# Designing an antibody against a DUF5405 protein

Our target is a DUF5405 domain-containing protein: MKIDIGNYRIISDERQFIIQSIGYVTESKVTKKENIGKEKTKNLAYYTSFKNALKYLANKIVLDNDDIKIIMDKLNELERKIDNMEGKHYGRK

Our starting antibody Fv, numbered sequentially along each chain, is: VH: EVQLVQSGAEVKKPGSSVKVSCKASGGTFILRPISWVRQAPGQGLEWMGGILPINGTTNYAQKFQGRVTITADESTSTAYMELSSLRSEDTAVYYCARIYSEYSNFYIDSWGQGTLVTVSS VL: NFMLTQPHSVSESPGKTVTISCTRSSGSIGKNFIYWYQQRPGSAPTTVIYRNNQRPSGVPDRFSGSIDSSSNSASLTISGLKTEDEADYYCQSAGNSITGLVFGGGTKLTVL

Computed backbone of the complex, before any changes:
């Protein structure tokens, strides 16, 4: 599985769920020009339970944002992506 | 499919408190705000307050500030609304509601069945 | 800070068209989306319009919503009225606080 929300991602393998931060390579004195703009990820946390991985990601969304309206929009987007992955649709287009 | 199932009707005396429960099934409890809306007999809908379960943040309508307490229990996927210092004008059907948020706007996409609270001496 | 005003009641014959207004007291009607709920007697409300003019799955296309900036109002229009449309209708906007909801006073639709 793979779910992206803002600068975060949940991925899974056969044993665990991994929370990643998503960044992009920017220009620096040590960066090759061909790598600028490429996606890079950093593993932040590991869980054997999807519920716990999801809770970690939801808490990161809350902590990263000062605007509660933005927080709620992102949490709703996250739920929508989970529902789509499971093939569920709740009376919206 | 999300379902919100509320606790049963209650009859209360003036000056007492009531606590209504709202158990959510389906969806992801901690991601969705739960609001409480009441409707007195023959009257319109009135927003009381809401909670964001992931961190327990609450917000209350000014009319109810100091009398209402909204809580959430993640382990049972249940929200609670407690209204204290009850008066006869608090007689109403109390609804819990799941809030959908998009584009920084909010609306109710799922309603509980309602809980009648009657306040009489 | 603002109110939504609806007519107390409206009535119309089966097969006809009715419009229910929702007027915002201060600030632009377009500042927030307008949502519409239908409530039949003894039942919880259900959503019939979201984001001004969108229909949820299962809501007939004879229900429509619109915004009129000149009168600072939103409207719910029901064409081809059926007796099952007899209900109370509420408009709603987001309030100034999170999860805050501002409801209109409600409109009783009678289908005669």

Every effect described here rests on how a structure prediction rates the interface, so structures and outcomes alike are computed, not measured.

## The heavy-chain loops

We begin with heavy Phe106 to Asp and heavy Tyr107 to Glu, a candidate predicted to bind worse. Phe106 originally rests against target Lys69 and Met72, while Tyr107 only grazes target Arg92. The mutant cannot be placed reliably, so lost aromatic packing is only a possible explanation.

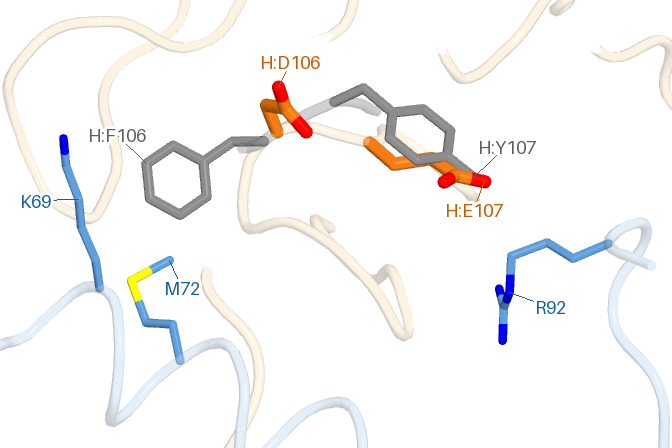
Heavy Phe106 to Asp and Tyr107 to Glu are overlaid on the earlier pose, with old side chains gray, new ones orange, and target Lys69, Met72 and Arg92 blue. Here and below, any dashes link polar atoms that lie close in one sampled model; some don't hold up in repeat predictions, and the text doesn't count them.

Next, heavy Thr28 to Pro ranks about the same. Both residues touch target Leu54. Proline, lacking an amide hydrogen, gives up a backbone hydrogen bond to target Glu79 but packs against that residue instead, apparently an even trade. We keep threonine.

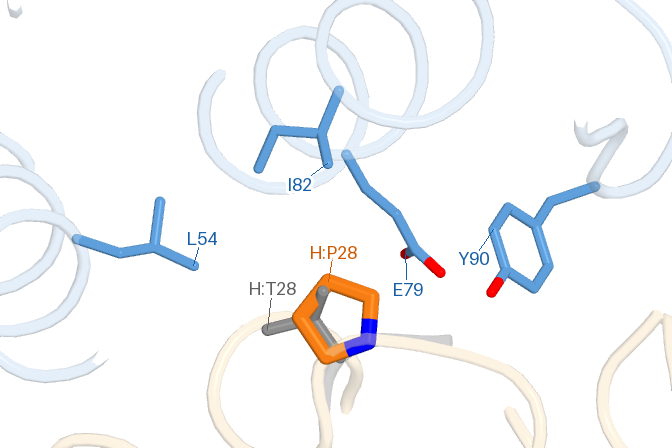
Heavy Thr28 to Pro appears beside target Leu54 and Glu79.

With heavy Leu31 to Thr, the modelled interface deteriorates. This CDR-H1 leucine nestles among target Leu54, Leu75, Leu78 and Glu79. Threonine yields no dependable pose; it is probably too short and polar for that largely hydrophobic patch.

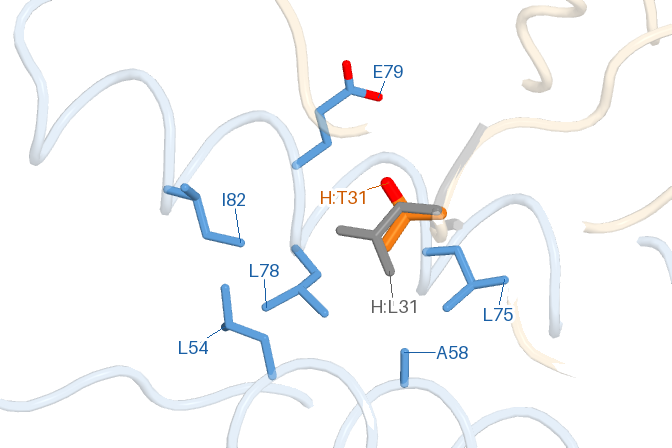
Heavy Leu31 to Thr is shown with target Leu54, Leu75, Leu78 and Glu79.

Pairing heavy Leu52 to Val with heavy Tyr103 to Phe is computed to be unfavorable. Leu52 contacts target Leu75, and Tyr103 has a backbone hydrogen bond to target Asp73. Valine may fall short of Leu75, but with two mutations and an uncertain pose, we cannot assign the cause.

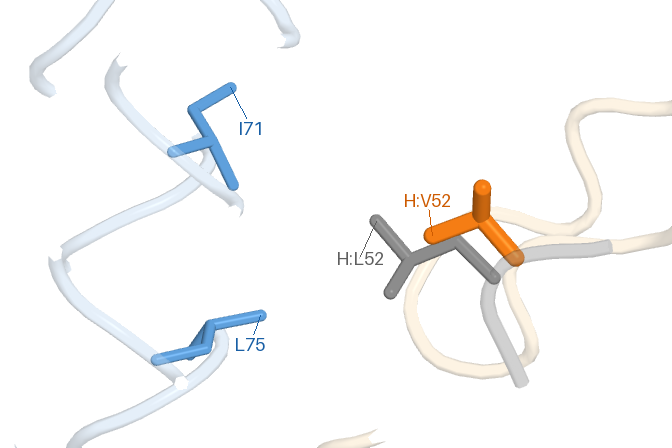
Heavy Leu52 to Val appears near target Ile71 and Leu75.

Heavy Arg32 to Tyr is predicted to diminish binding. The arginine forms a salt bridge with target Glu79. The mutant's placement is unresolved, but a neutral ring cannot supply that charge pairing, which likely matters. Our starting design remains the running best.

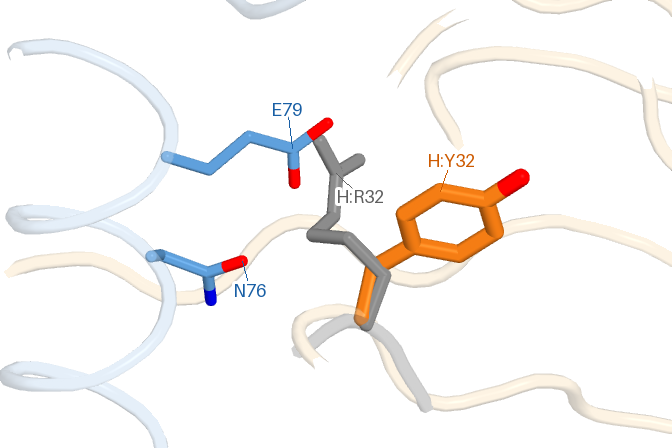
Heavy Arg32 to Tyr is drawn with target Asn76 and Glu79.

## Heavy position 28 and the light chain

Now take heavy Thr28 to Arg with light Ile98 to Val. The modelled interface improves, and both mutations enter the running best. Arg28 keeps target Leu54, reaches target Ile82 and forms salt bridges with target Asp83 and Glu86, despite the target's positive Lys88 nearby. Val98 gives up isoleucine's packing against target Ile68 and Met72 and merely brushes Lys69. Elsewhere, heavy Asn55 picks up target Val62, and light Thr99 picks up target Ile68. Arginine's reach may help, though the pair does not isolate it.

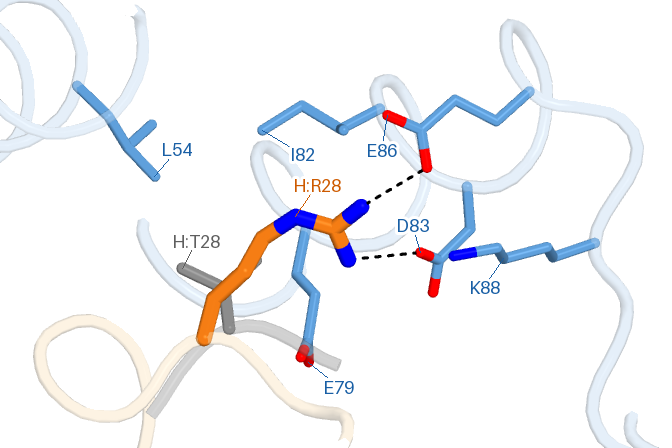
Heavy Thr28 to Arg is shown among target Leu54, Ile82, Asp83, Glu86 and Lys88.

From there, heavy Arg28 to Ile with light Arg51 to Tyr is predicted to bind better, and we carry both forward. Ile28 loses the salt bridges but holds target Leu54 and Ile82 and restores the backbone bond to Glu79. Light Arg51 only skims target Lys93, and its replacement has no stable contact here. Heavy Glu1 and Ile54 lose some packing, while heavy Arg32 no longer sits close to target Arg92. Relief of repulsion between positive charges may contribute.

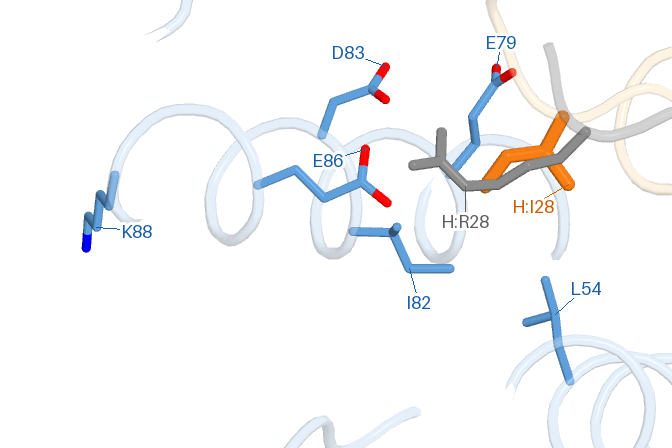
Heavy Arg28 to Ile appears with target Leu54, Glu79, Ile82 and Lys88.

## Around target Asp73 and Arg92

Heavy Tyr103 to His together with heavy Ser104 to Asp ranks far worse. Ser104 hydrogen-bonds to target Asp73 through both backbone and side chain. Aspartate exchanges those bonds for a salt bridge to target Lys69. His103 gains a backbone bond to Asp73, which tyrosine now scarcely meets, but heavy Ser101 loses its own bond there, and CDR-H1 sheds contacts too. Plausibly, an acid beside Asp73 disrupts a network suited to small hydroxyl groups.

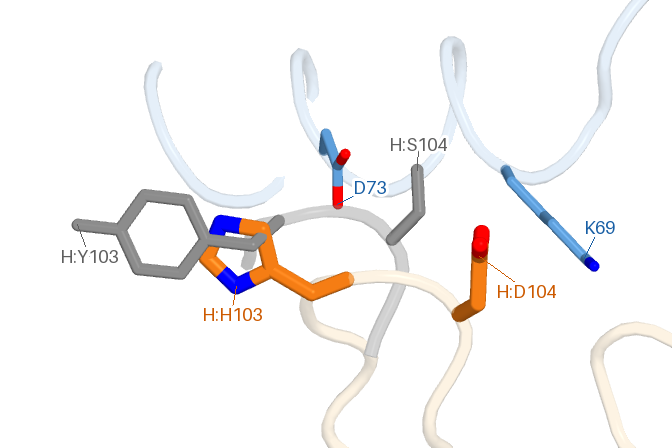
Heavy Ser104 to Asp and Tyr103 to His are drawn with target Lys69 and Asp73.

Heavy Tyr107 to Glu, this time alone, is predicted to boost binding and joins the running best. Where tyrosine has no lasting contact, glutamate forms a salt bridge with target Arg92. Heavy Arg32 also settles against target Asn76. This points to Phe106 to Asp as the likely problem in our first candidate, although the surrounding design has since changed.

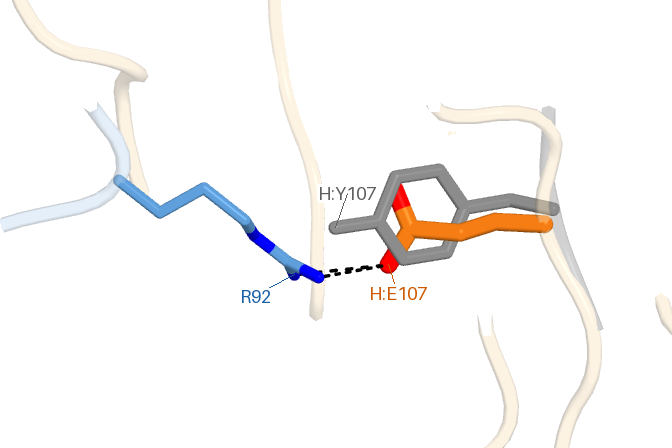
Heavy Tyr107 to Glu is shown beside target Arg92.

Light Gln54 to Glu leaves predicted binding essentially unchanged, so glutamine stays. Neither residue at this CDR-L2 site engages the target consistently. Added negative charge seems to need a partner within reach.

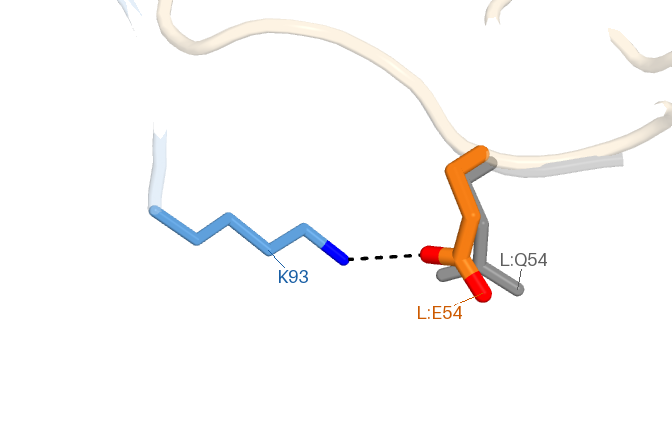
Light Gln54 to Glu appears with target Lys93.

Heavy Tyr100 to Arg is computed to be strongly unfavorable. The tyrosine lies against target Asn76, Arg80 and Arg92 and hydrogen-bonds to Arg80. Arginine loses all of this and brings a positive charge near Arg92. Heavy Ile28, Arg32 and Leu52 also lose packing, though light Val98 gains target Met72. Lost ring contacts and repulsion probably act together.

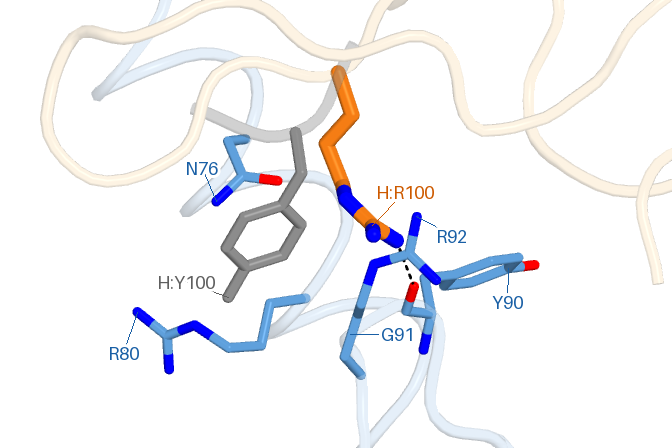
Heavy Tyr100 to Arg is drawn among target Asn76, Arg80 and Arg92.

What about heavy Tyr100 to Phe with heavy Tyr103 to Arg? This candidate ranks worse. Phe100 retains target Asn76 but loses Arg80 and Arg92, while position 103 hardly touches target Asp73 either way. That suggests the Tyr100 hydroxyl matters, although the added arginine could share responsibility.

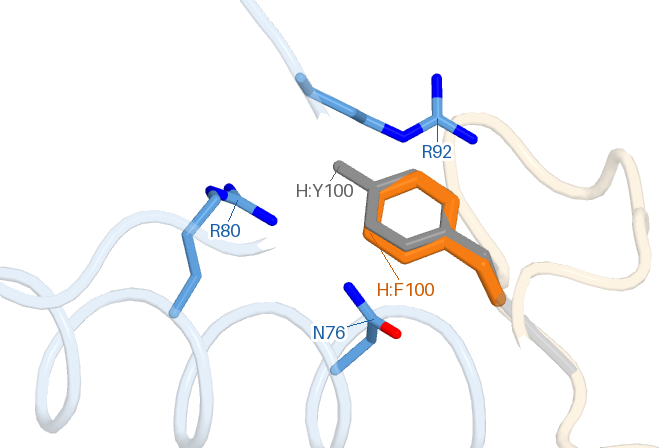
Heavy Tyr100 to Phe is shown with target Asn76, Arg80 and Arg92.

With heavy Ser104 to Asn and light Tyr51 to Trp, the modelled interface deteriorates sharply. In the running best, Ser104 bonds to target Asp73, and Tyr51 now leans on target Arg92. Both replacements are larger and might crowd these sites, but we have no trustworthy pose to check.

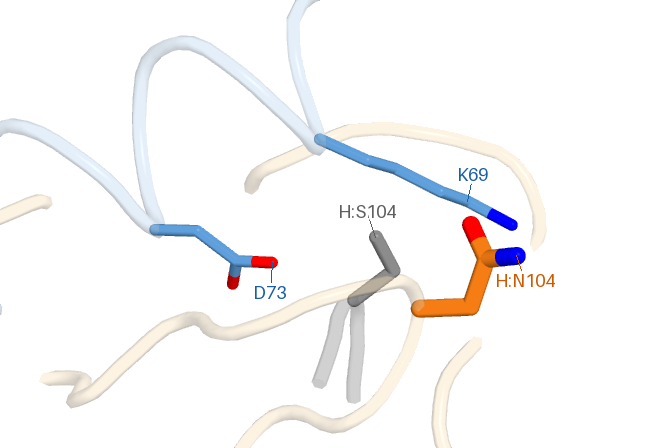
Heavy Ser104 to Asn is overlaid on the earlier pose near target Lys69 and Asp73.

## Along the target's helices

Heavy Leu31 to Tyr plus heavy Tyr100 to Ser is predicted to bind far worse. No convincing pose emerges, so we reason from the old contacts. Tyrosine may be too bulky for the target's leucine patch, and serine too small to span target Asn76, Arg80 and Arg92.

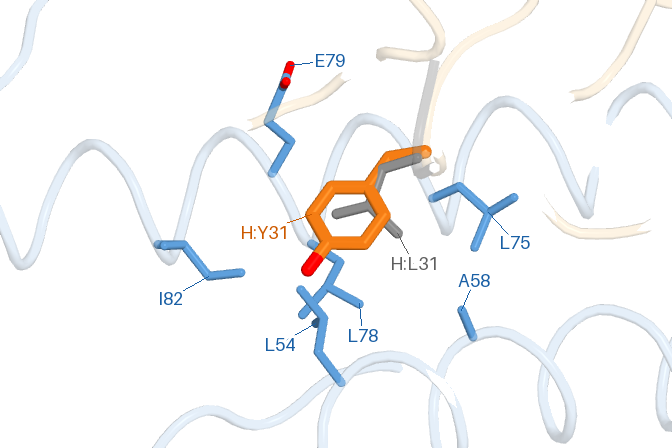
Heavy Leu31 to Tyr is overlaid on the earlier pose among target Leu54, Leu75 and Leu78.

Heavy Ile28 to Thr with light Thr99 to Val ranks worse. Thr28 keeps the backbone bond to target Glu79 but loses isoleucine's packing against Leu54, Glu79 and Ile82. Val99 holds target Met72 and lets go of Ile68. New contacts from heavy Val2 to target Tyr90 and heavy Tyr103 to target Asp73 apparently fail to compensate.

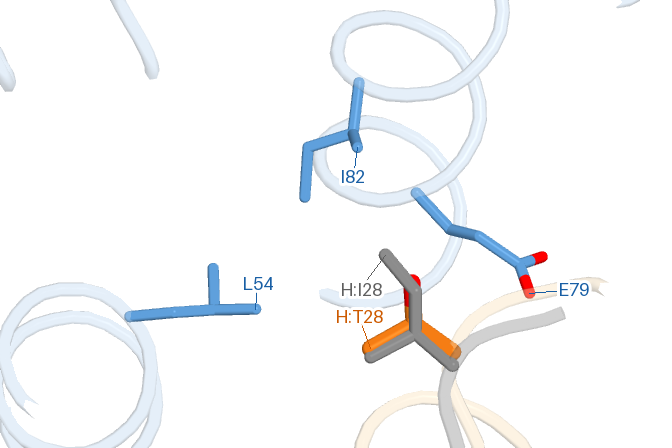
Heavy Ile28 to Thr appears beside target Leu54, Glu79 and Ile82.

Heavy Ile99 to Ala with heavy Ser101 to Thr is predicted to diminish binding greatly. Ile99 only grazes target Met72 and Asn76, whereas Ser101 packs against Met72 and hydrogen-bonds to target Asp73 and, through backbone, Asn76. Threonine's extra methyl might crowd this network, or alanine might undermine the loop's shape. Without a reliable pose, the contacts cannot decide.

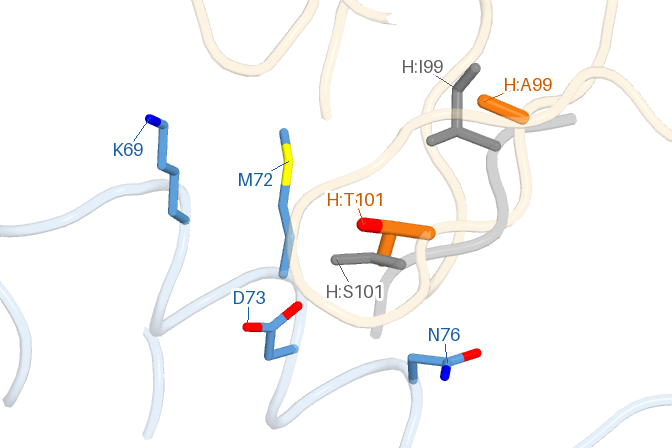
Heavy Ser101 to Thr and Ile99 to Ala are drawn with target Met72, Asp73 and Asn76.

## The whole interface

Our best design carries heavy Thr28 to Ile, heavy Tyr107 to Glu, light Arg51 to Tyr and light Ile98 to Val. It is predicted to bind far better than the start, with moderate confidence in the modelled interface.

Here is its sequence: VH: EVQLVQSGAEVKKPGSSVKVSCKASGGIFILRPISWVRQAPGQGLEWMGGILPINGTTNYAQKFQGRVTITADESTSTAYMELSSLRSEDTAVYYCARIYSEYSNFEIDSWGQGTLVTVSS VL: NFMLTQPHSVSESPGKTVTISCTRSSGSIGKNFIYWYQQRPGSAPTTVIYYNNQRPSGVPDRFSGSIDSSSNSASLTISGLKTEDEADYYCQSAGNSVTGLVFGGGTKLTVL

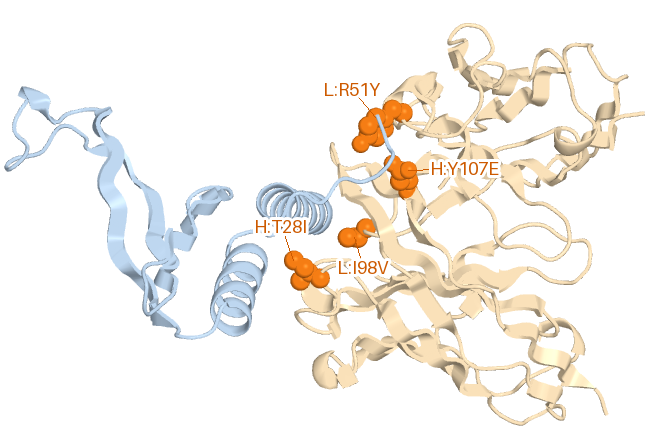
The whole complex shows the target in pale blue, the binder in pale orange and the mutated side chains as orange spheres.

So what does this target want? Along its helices, the predictions favor hydrophobic side chains: heavy Leu31 in the leucine patch and, judging from paired mutations, heavy Ile28 reaching target Ile82, heavy Leu52 on target Leu75, and heavy Phe106 over target Lys69 and Met72.

They also favor specific polar partners: positive heavy Arg32 for target Glu79, negative heavy Glu107 for target Arg92, and the ring and hydroxyl of heavy Tyr100 by target Arg80. Target Asp73 appears to prefer small serines at heavy 101 and 104, again on paired evidence.

The predictions argue against replacing hydrophobic anchors with small polar residues, enlarging those serines, or placing like charges beside target Asp73 or Arg92. Even a new salt bridge may be a poor trade when it displaces hydrogen bonds already in place.